The starting design is a 113-residue nanobody (VHH) modelled against a bacterial HPt domain-containing protein.

Target sequence: MEAINNLRSLGDEGDDTFLREIITIYLEDTPLRIADLKKSFHDGDKALFTRSAHTIKGSSANVGSSRVRSIAEQIEQRSKVEPIAGLADLIKELDQAYAEASKRLASYQV

Starting nanobody: DVQLQASGGGSVQAGGSLRLSCVASQNIDDFFMIGWYRQVPGSQRERVALILAQMTIYAGSVEGRFTISRDNAKNSIYLQMNNLKPEDSAVYYCRAAGRNDYWGQGTQVTVSS

The two are predicted to dock like this:
């Protein structure tokens, strides 16, 4: 909850408008980055694959999605030193972690 | 109060390039989020390119064609727009947000077929 508390501290006391906006951006953008990751995996596009994982890692850190961040970091780091074809299980884990994170974060939108 | 002055818009043919600039009256380091939005009349403003705590996020429709950058020494935010398409036509607004939320006045980009 440290990342959420940090975002909340940027607004006035009791005003979560900015926090909600950042969470909304994450929830709208991250599915697109995961789609890029999956497409680049299918196409063998290592550069887009690594870049997509990097973006998911940083965006997840901003909103405190620690499991998504950790898996995205593993995907990014391994994609730099081994063929991306071997990372299918990590992509599946990322998908599951995002589904769990998005359910939790949705409570901040309303 | 912070002033954001946007410039660099104009008319270009499809495939062309433009570079938008936004100058802030104070340090842009003070803001959690800086970046560019755009708006077509009758629609909501949409996110184009953002820097959030040193991470960069692009709208899917502009990724690979647009590049956001910053120059903290000049309190400036830039948007390099390449391979422009008619659907990129809009008023482009810079934004700096954190504890406070500031918007530039907008600069018109028009891309003709």
């Amino acid at each position: 909850m440290e990342a959420i508390n940090n975002l909340r501290s940027l607004g006035d006391e009791g005003d979560d408008t900015f926090l909600r906006e950042i969470i909304t951006i994450y929830l709208e953008d991250t599915p697109l980055r995961i789609a890029d990751l999956k497409k680049s995996f299918h196409d063998g596009d290592k550069a887009l694959f690594t870049r997509s994982a990097h973006t998911i890692k940083g965006s997840s850190a901003n909103v405190g999605s620690s499991r998504v961040r950790s898996i995205a970091e593993q995907i990014e780091q391994r994609s730099k030193v081994e063929p991306i074809a071997g990372l299918a299980d990590l992509i599946k884990e990322l998908d599951q972690a995002y589904a769990e994170a998005s359910k939790r974060l949705a409570s901040y939108q309303v | 109060d912070v002033q954001l002055q946007a410039s660099g818009g104009g008319s270009v043919q499809a495939g062309g390039s433009l570079r938008l600039s936004c100058v802030a009256s104070q340090n842009i380091d003070d803001f959690f989020m800086i970046g560019w939005y755009r708006q077509v009349p009758g629609s909501q403003r949409e996110r184009v390119a953002l820097i959030l705590a040193q991470m960069t996020i692009y709208a899917g429709s502009v990724e690979g064609r647009f590049t956001i950058s910053r120059d903290n020494a000049k309190n400036s935010i830039y948007l390099q727009m390449n391979n422009l398409k008619p659907e990129d036509s809009a008023v482009y607004y810079c934004r700096a947000a954190g504890r406070n939320d500031y918007w530039g006045q907008g600069t018109q980009v028009t891309v003709s077929s």

Numbering is sequential along each chain and follows no antibody scheme. All structures and binding outcomes are computed, not measured.

The nanobody lies against a helical surface. In CDR1, Phe32 packs against target Leu7, Leu10, Phe18, Ile22 and Asn62, while Met33 meets Phe18. In CDR2, Leu52 touches target Ile22 and Ile57 touches Asp29. In CDR3, Ala97 rests on target Phe18, Arg95 forms a salt bridge with Glu21, and Arg99 hydrogen-bonds to the backbone at Ser9 and Leu10. Framework Arg47 lies along target Ile25 and pairs with Glu28, and framework Glu63 pairs with target Arg33 but sits near the like-charged Asp36.

Each mutant is made from and compared with the reference, the best design up to that point.

## Mutant 1: I57L and A97D

Predicted affinity following I57L and A97D turns out lower, and the starting design remains the reference. The mutant has no reliable pose. Aspartate would put a charge where Ala97 meets the ring of target Phe18, a plausible cost, but the altered branching beside target Asp29 could also contribute.

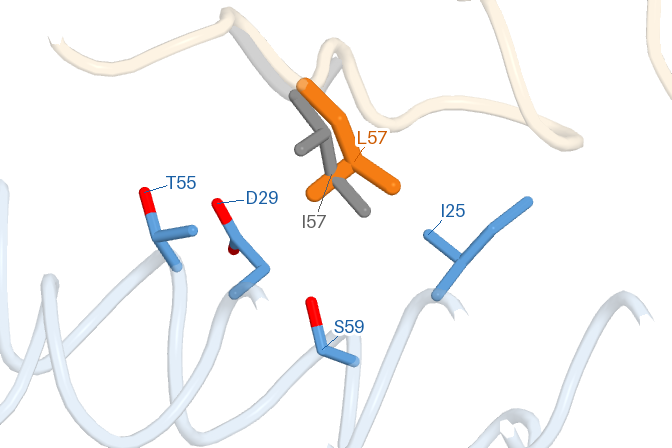
I57L overlaid on the reference pose near target Ile25 and Asp29, with the old side chain gray, the new one orange and target residues blue. These views use one predicted model apiece and draw its polar contacts as dashes; some don't hold up in repeat predictions, and the text doesn't count them.

## Mutant 2: M33L

M33L is flagged for a predicted affinity gain and becomes the reference. Leucine keeps the CDR1 contact with target Phe18, and its shorter, less flexible side chain may fit there better. Binder Leu52 also shifts contacts, losing target Ile22 and gaining a backbone hydrogen bond to Asn62.

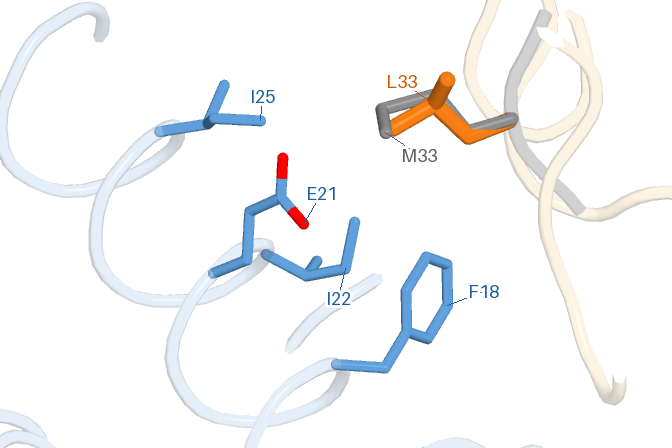
M33L beside target Phe18, Glu21, Ile22 and Ile25.

## Mutant 3: F32Y and G98V

Our model suggests that F32Y with G98V hinders recognition of the target, so neither is kept. Tyr32 retains the four hydrophobic partners of Phe32 but loses target Asn62. In CDR3, Val98 packs against target Leu10, which glycine only grazed. A hydrogen bond from binder Tyr37 to target Glu21 also disappears. Either the added hydroxyl or the added bulk could disturb the fit.

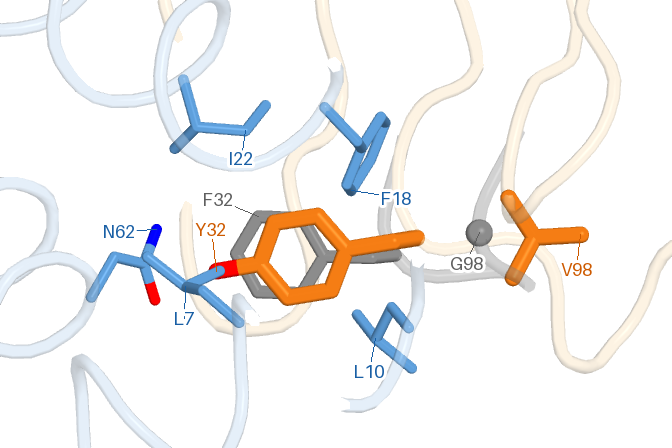
F32Y and G98V with target Leu7, Leu10, Phe18, Ile22 and Asn62.

## Mutant 4: R99G

Computed affinity following R99G is lower, and the reference stands. Glycine preserves the main-chain hydrogen bond between CDR3 and target Leu10, which needs no side chain. The arginine's bond to the backbone of target Ser9 is lost, which may explain the decline.

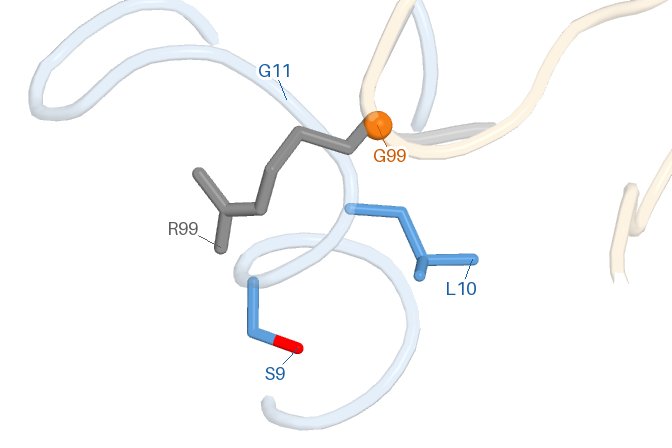
R99G next to target Ser9, Leu10 and Gly11.

## Mutant 5: M55T and R99G

M55T with R99G is flagged for a large predicted affinity gain, and both enter the reference. In CDR2, binder Met55 packed against target Gly58, whereas threonine contacts both Gly58 and Ser59. Gly99 again keeps only the bond to target Leu10. Elsewhere, binder Glu63 no longer sits close to target Asp36, while the binder's Tyr37 loses its bond to Glu21 and its Ala97 eases off Phe18.

This mutant differs from the previous one only by M55T, which therefore accounts for the gain, at least alongside Gly99. A compact side chain may sit more closely against these small helix residues.

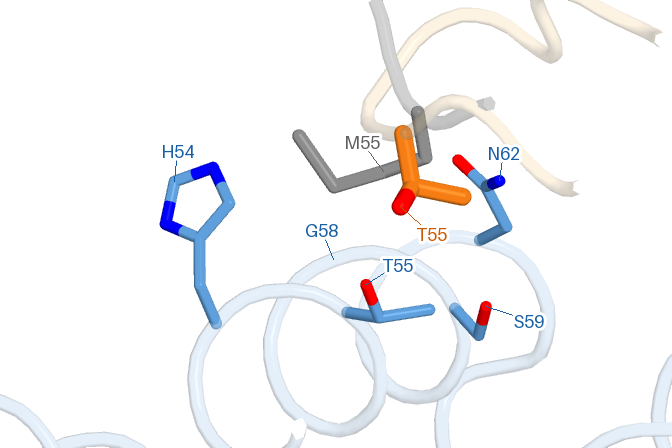
M55T facing target Gly58, Ser59 and Asn62.

## Mutant 6: R95I and A97W

Our model suggests that R95I with A97W greatly hinders recognition, and the pair is discarded. No dependable pose emerges. Isoleucine cannot replace the salt bridge from Arg95 to target Glu21, and tryptophan may be too large for the space beside target Phe18. The two effects cannot be separated.

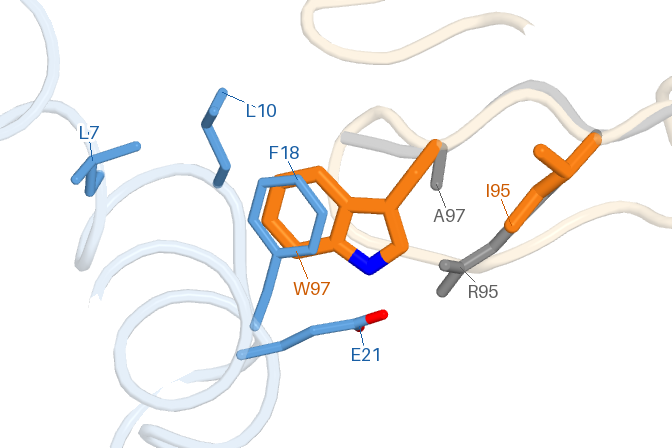
R95I and A97W overlaid on the reference pose near target Phe18 and Glu21.

## Mutant 7: A53N and T56L

Predicted affinity following A53N and T56L turns out higher, and both are carried forward. In CDR2, Ala53 only brushed target Asn62, whereas the amide of Asn53 hydrogen-bonds to it. Leu56, like the threonine it replaces, makes minimal contact with target Thr55. The new bond is a plausible explanation, although neither substitution is tested alone.

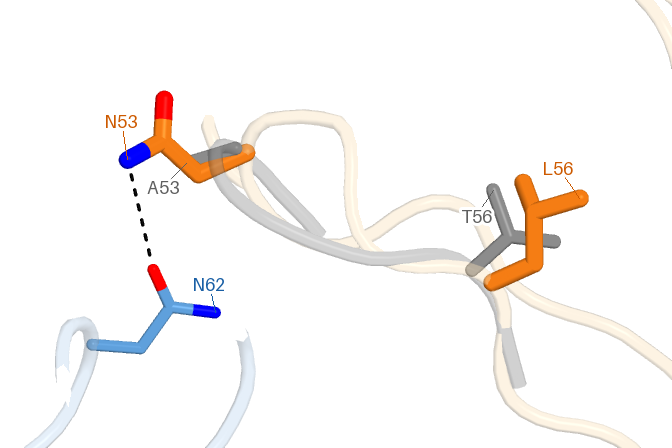
A53N and T56L, with target Asn62.

## Mutant 8: L33F and G99A

L33F with G99A is flagged for a large predicted affinity loss, leaving the reference unchanged. The model cannot place this mutant with confidence. Phenylalanine may crowd target Phe18 where leucine fitted, and alanine may restrict the CDR3 backbone that bonds to target Leu10. Arginine also made that bond, however, so the bond itself does not require glycine.

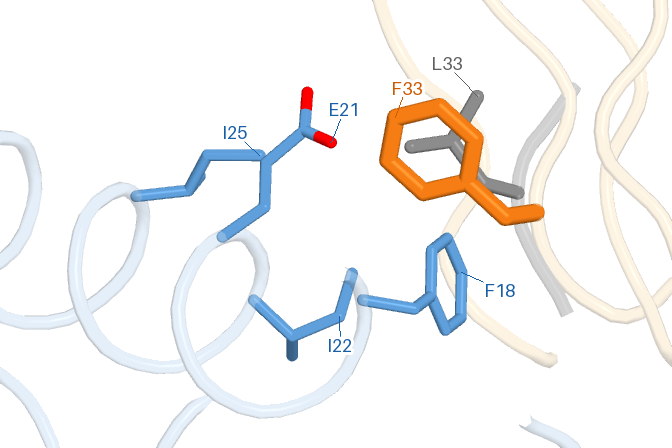
L33F near target Phe18, Glu21, Ile22 and Ile25.

## Mutant 9: L33F and L50F

Our model suggests that L33F with L50F strongly impairs recognition, and neither is retained. The pose is again uncertain. Leu33 packed against target Phe18 and CDR2 Leu50 lightly touched target Ile25, so both rings preserve hydrophobic character. Excess bulk or unsuitable shape is the likelier problem.

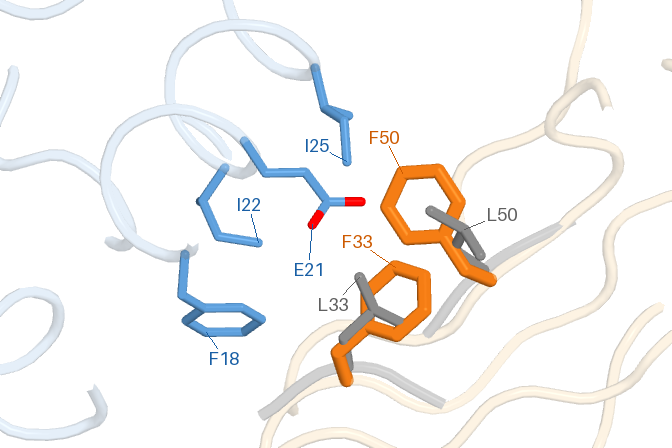
L33F and L50F overlaid on the reference pose near target Phe18, Ile22 and Ile25.

## Mutant 10: F32W and L33H

Computed affinity following F32W and L33H is much lower, and the reference holds. No convincing complex forms in the model. Tryptophan enlarges the CDR1 ring that fitted among target Leu7, Leu10, Phe18 and Ile22, while histidine brings a polar ring against Phe18. Either could disrupt this hydrophobic cluster.

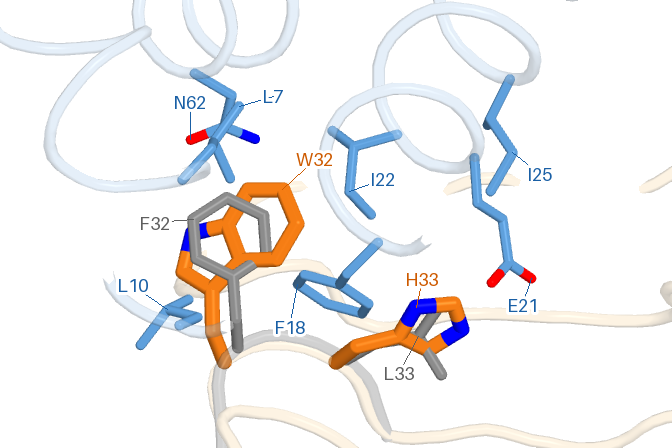
F32W and L33H overlaid on the reference pose near target Leu7, Leu10, Phe18 and Ile22.

## Mutant 11: G98L

G98L is flagged for a predicted affinity loss and is not adopted. Glycine grazed target Leu10 and Phe18. Leucine packs against Leu10, but binder Gly99 loses its main-chain hydrogen bond to that same residue. As with valine earlier, added packing brings no predicted benefit, suggesting that a side chain here disturbs how CDR3 settles.

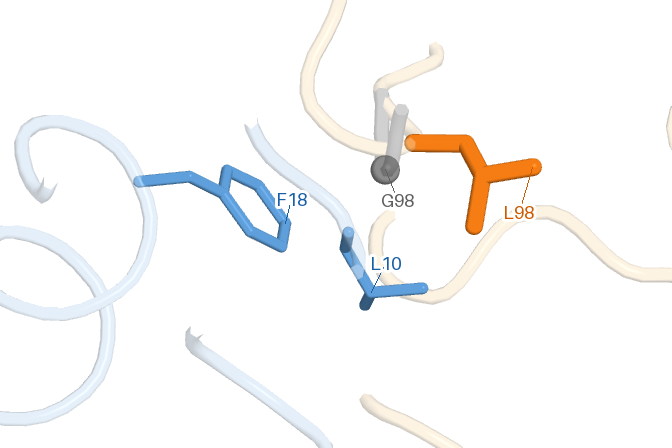
G98L beside target Leu10 and Phe18.

## Mutant 12: L52Q and L56H

Our model suggests that L52Q with L56H greatly weakens recognition, so the reference is retained. Gln52 keeps the backbone hydrogen bond to target Asn62 but loses the packing that Leu52 makes against target Ile25 in the reference. His56, like leucine, only skims target Thr55. The lost hydrophobic contact is the visible change, though histidine may share responsibility.

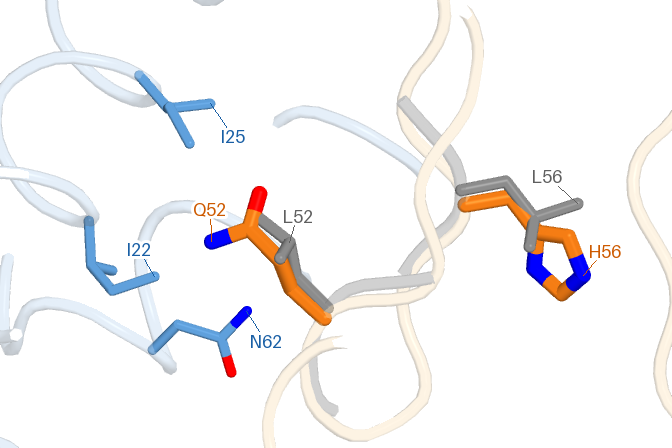
L52Q and L56H with target Ile22, Ile25 and Asn62.

## Mutant 13: L33F and G98F

Predicted affinity following L33F and G98F turns out far lower, and both are dropped. The binding pose is unresolved. Leu33 and Gly98 both border target Phe18, so two added rings may overfill that region. This agrees with the earlier mutants at both positions without isolating either.

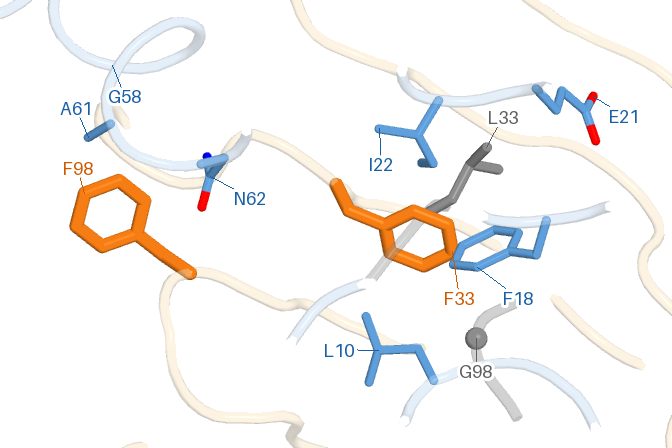
L33F and G98F near target Leu10, Phe18, Ile22 and Asn62.

## Mutant 14: I34L

I34L is flagged as leaving predicted affinity about the same, and the reference keeps isoleucine. Neither side chain at this CDR1 position makes a steady target contact, consistent with little effect from exchanging two similar hydrophobic residues.

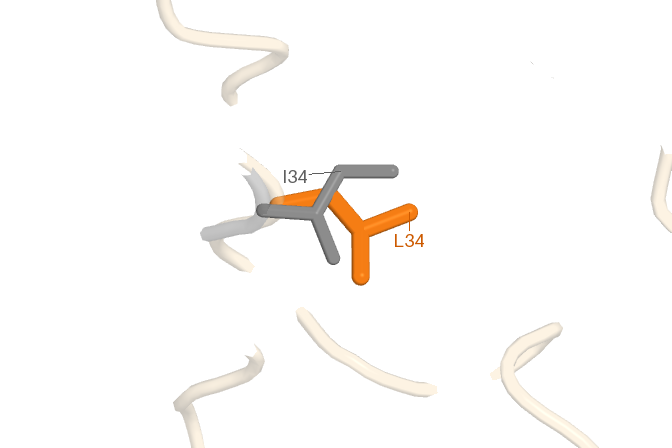
I34L, with no target residue close enough to be drawn.

## Mutant 15: I57M

Our model suggests that I57M hinders recognition, and Ile57 stays. Methionine keeps the CDR2 contact with target Asp29 and also reaches target Ile25. The contacts do not explain the decline, although ordering a more flexible side chain could carry a cost.

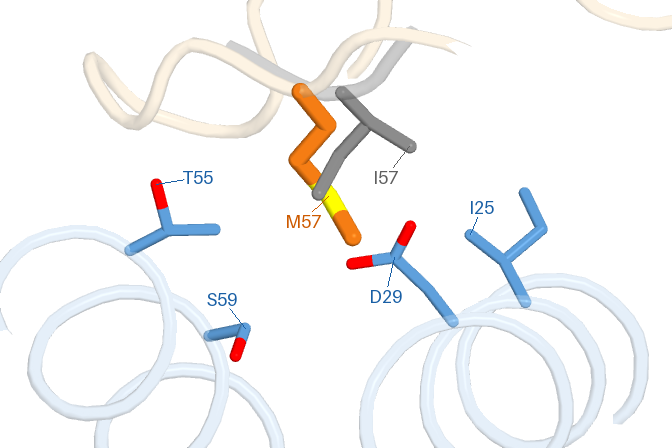
I57M near target Ile25, Asp29, Thr55 and Ser59.

## Mutant 16: L33R and A97V

Computed affinity following L33R and A97V is much lower, and neither is kept. The model finds no trustworthy pose. Arginine introduces a long, charged side chain where Leu33 packed against target Phe18, and valine adds branching where Ala97 lightly touched the same ring. Either may be poorly accommodated.

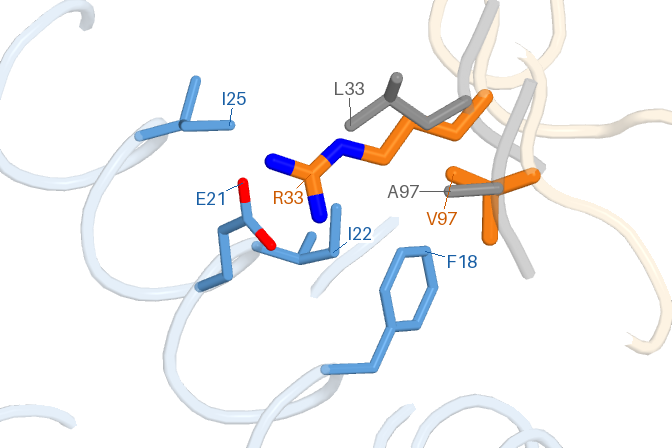
L33R and A97V overlaid on the reference pose near target Phe18, Glu21 and Ile22.

## Final design and target preferences

The best design overall is mutant 7, carrying M33L, A53N, M55T, T56L and R99G. Its interface is confidently modelled, and its predicted binding is far better than that of the starting design.

Final nanobody: DVQLQASGGGSVQAGGSLRLSCVASQNIDDFFLIGWYRQVPGSQRERVALILNQTLIYAGSVEGRFTISRDNAKNSIYLQMNNLKPEDSAVYYCRAAGGNDYWGQGTQVTVSS

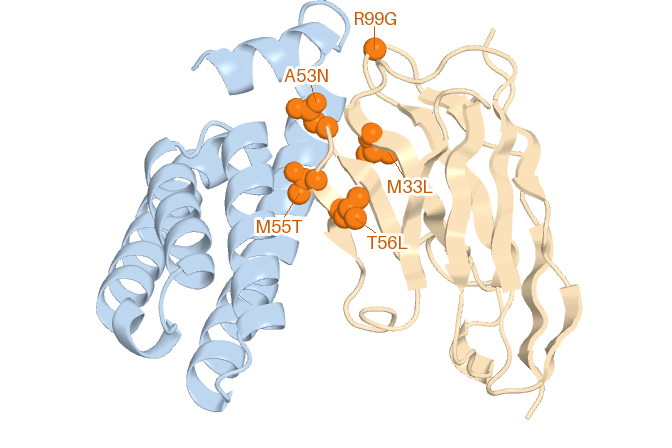
The final complex, with the target pale blue, the binder pale orange and side chains that differ from the start shown as orange spheres.

The predictions favor a closely fitted hydrophobic core. Binder Phe32 covers target Leu7, Leu10, Phe18 and Ile22, and leucine is the preferred residue tested at binder position 33, against Phe18. In CDR2, they favor hydrophobic Leu52 against target Ile25, compact Thr55 against target Gly58, and Ile57 against target Asp29.

Polar contacts complete the modelled interface. Binder Asn53 and the backbone of Leu52 hydrogen-bond to target Asn62, and the backbone of binder Gly99 bonds to target Leu10. Binder Arg47 and Arg95 supply positive charge for target Glu28 and Glu21, although neither is tested alone.

The predictions disfavor added bulk or charge around target Phe18. Every mutant with a ring or arginine at binder position 33, or with a replacement for Phe32, Ala97 or Gly98, fares worse, though most of this evidence comes from paired substitutions. Extra contacts alone, as with G98L and I57M, do not improve predicted binding. The favored pattern is moderate hydrophobic side chains in the core, small residues at binder positions 97 and 98, and matched polar partners around them.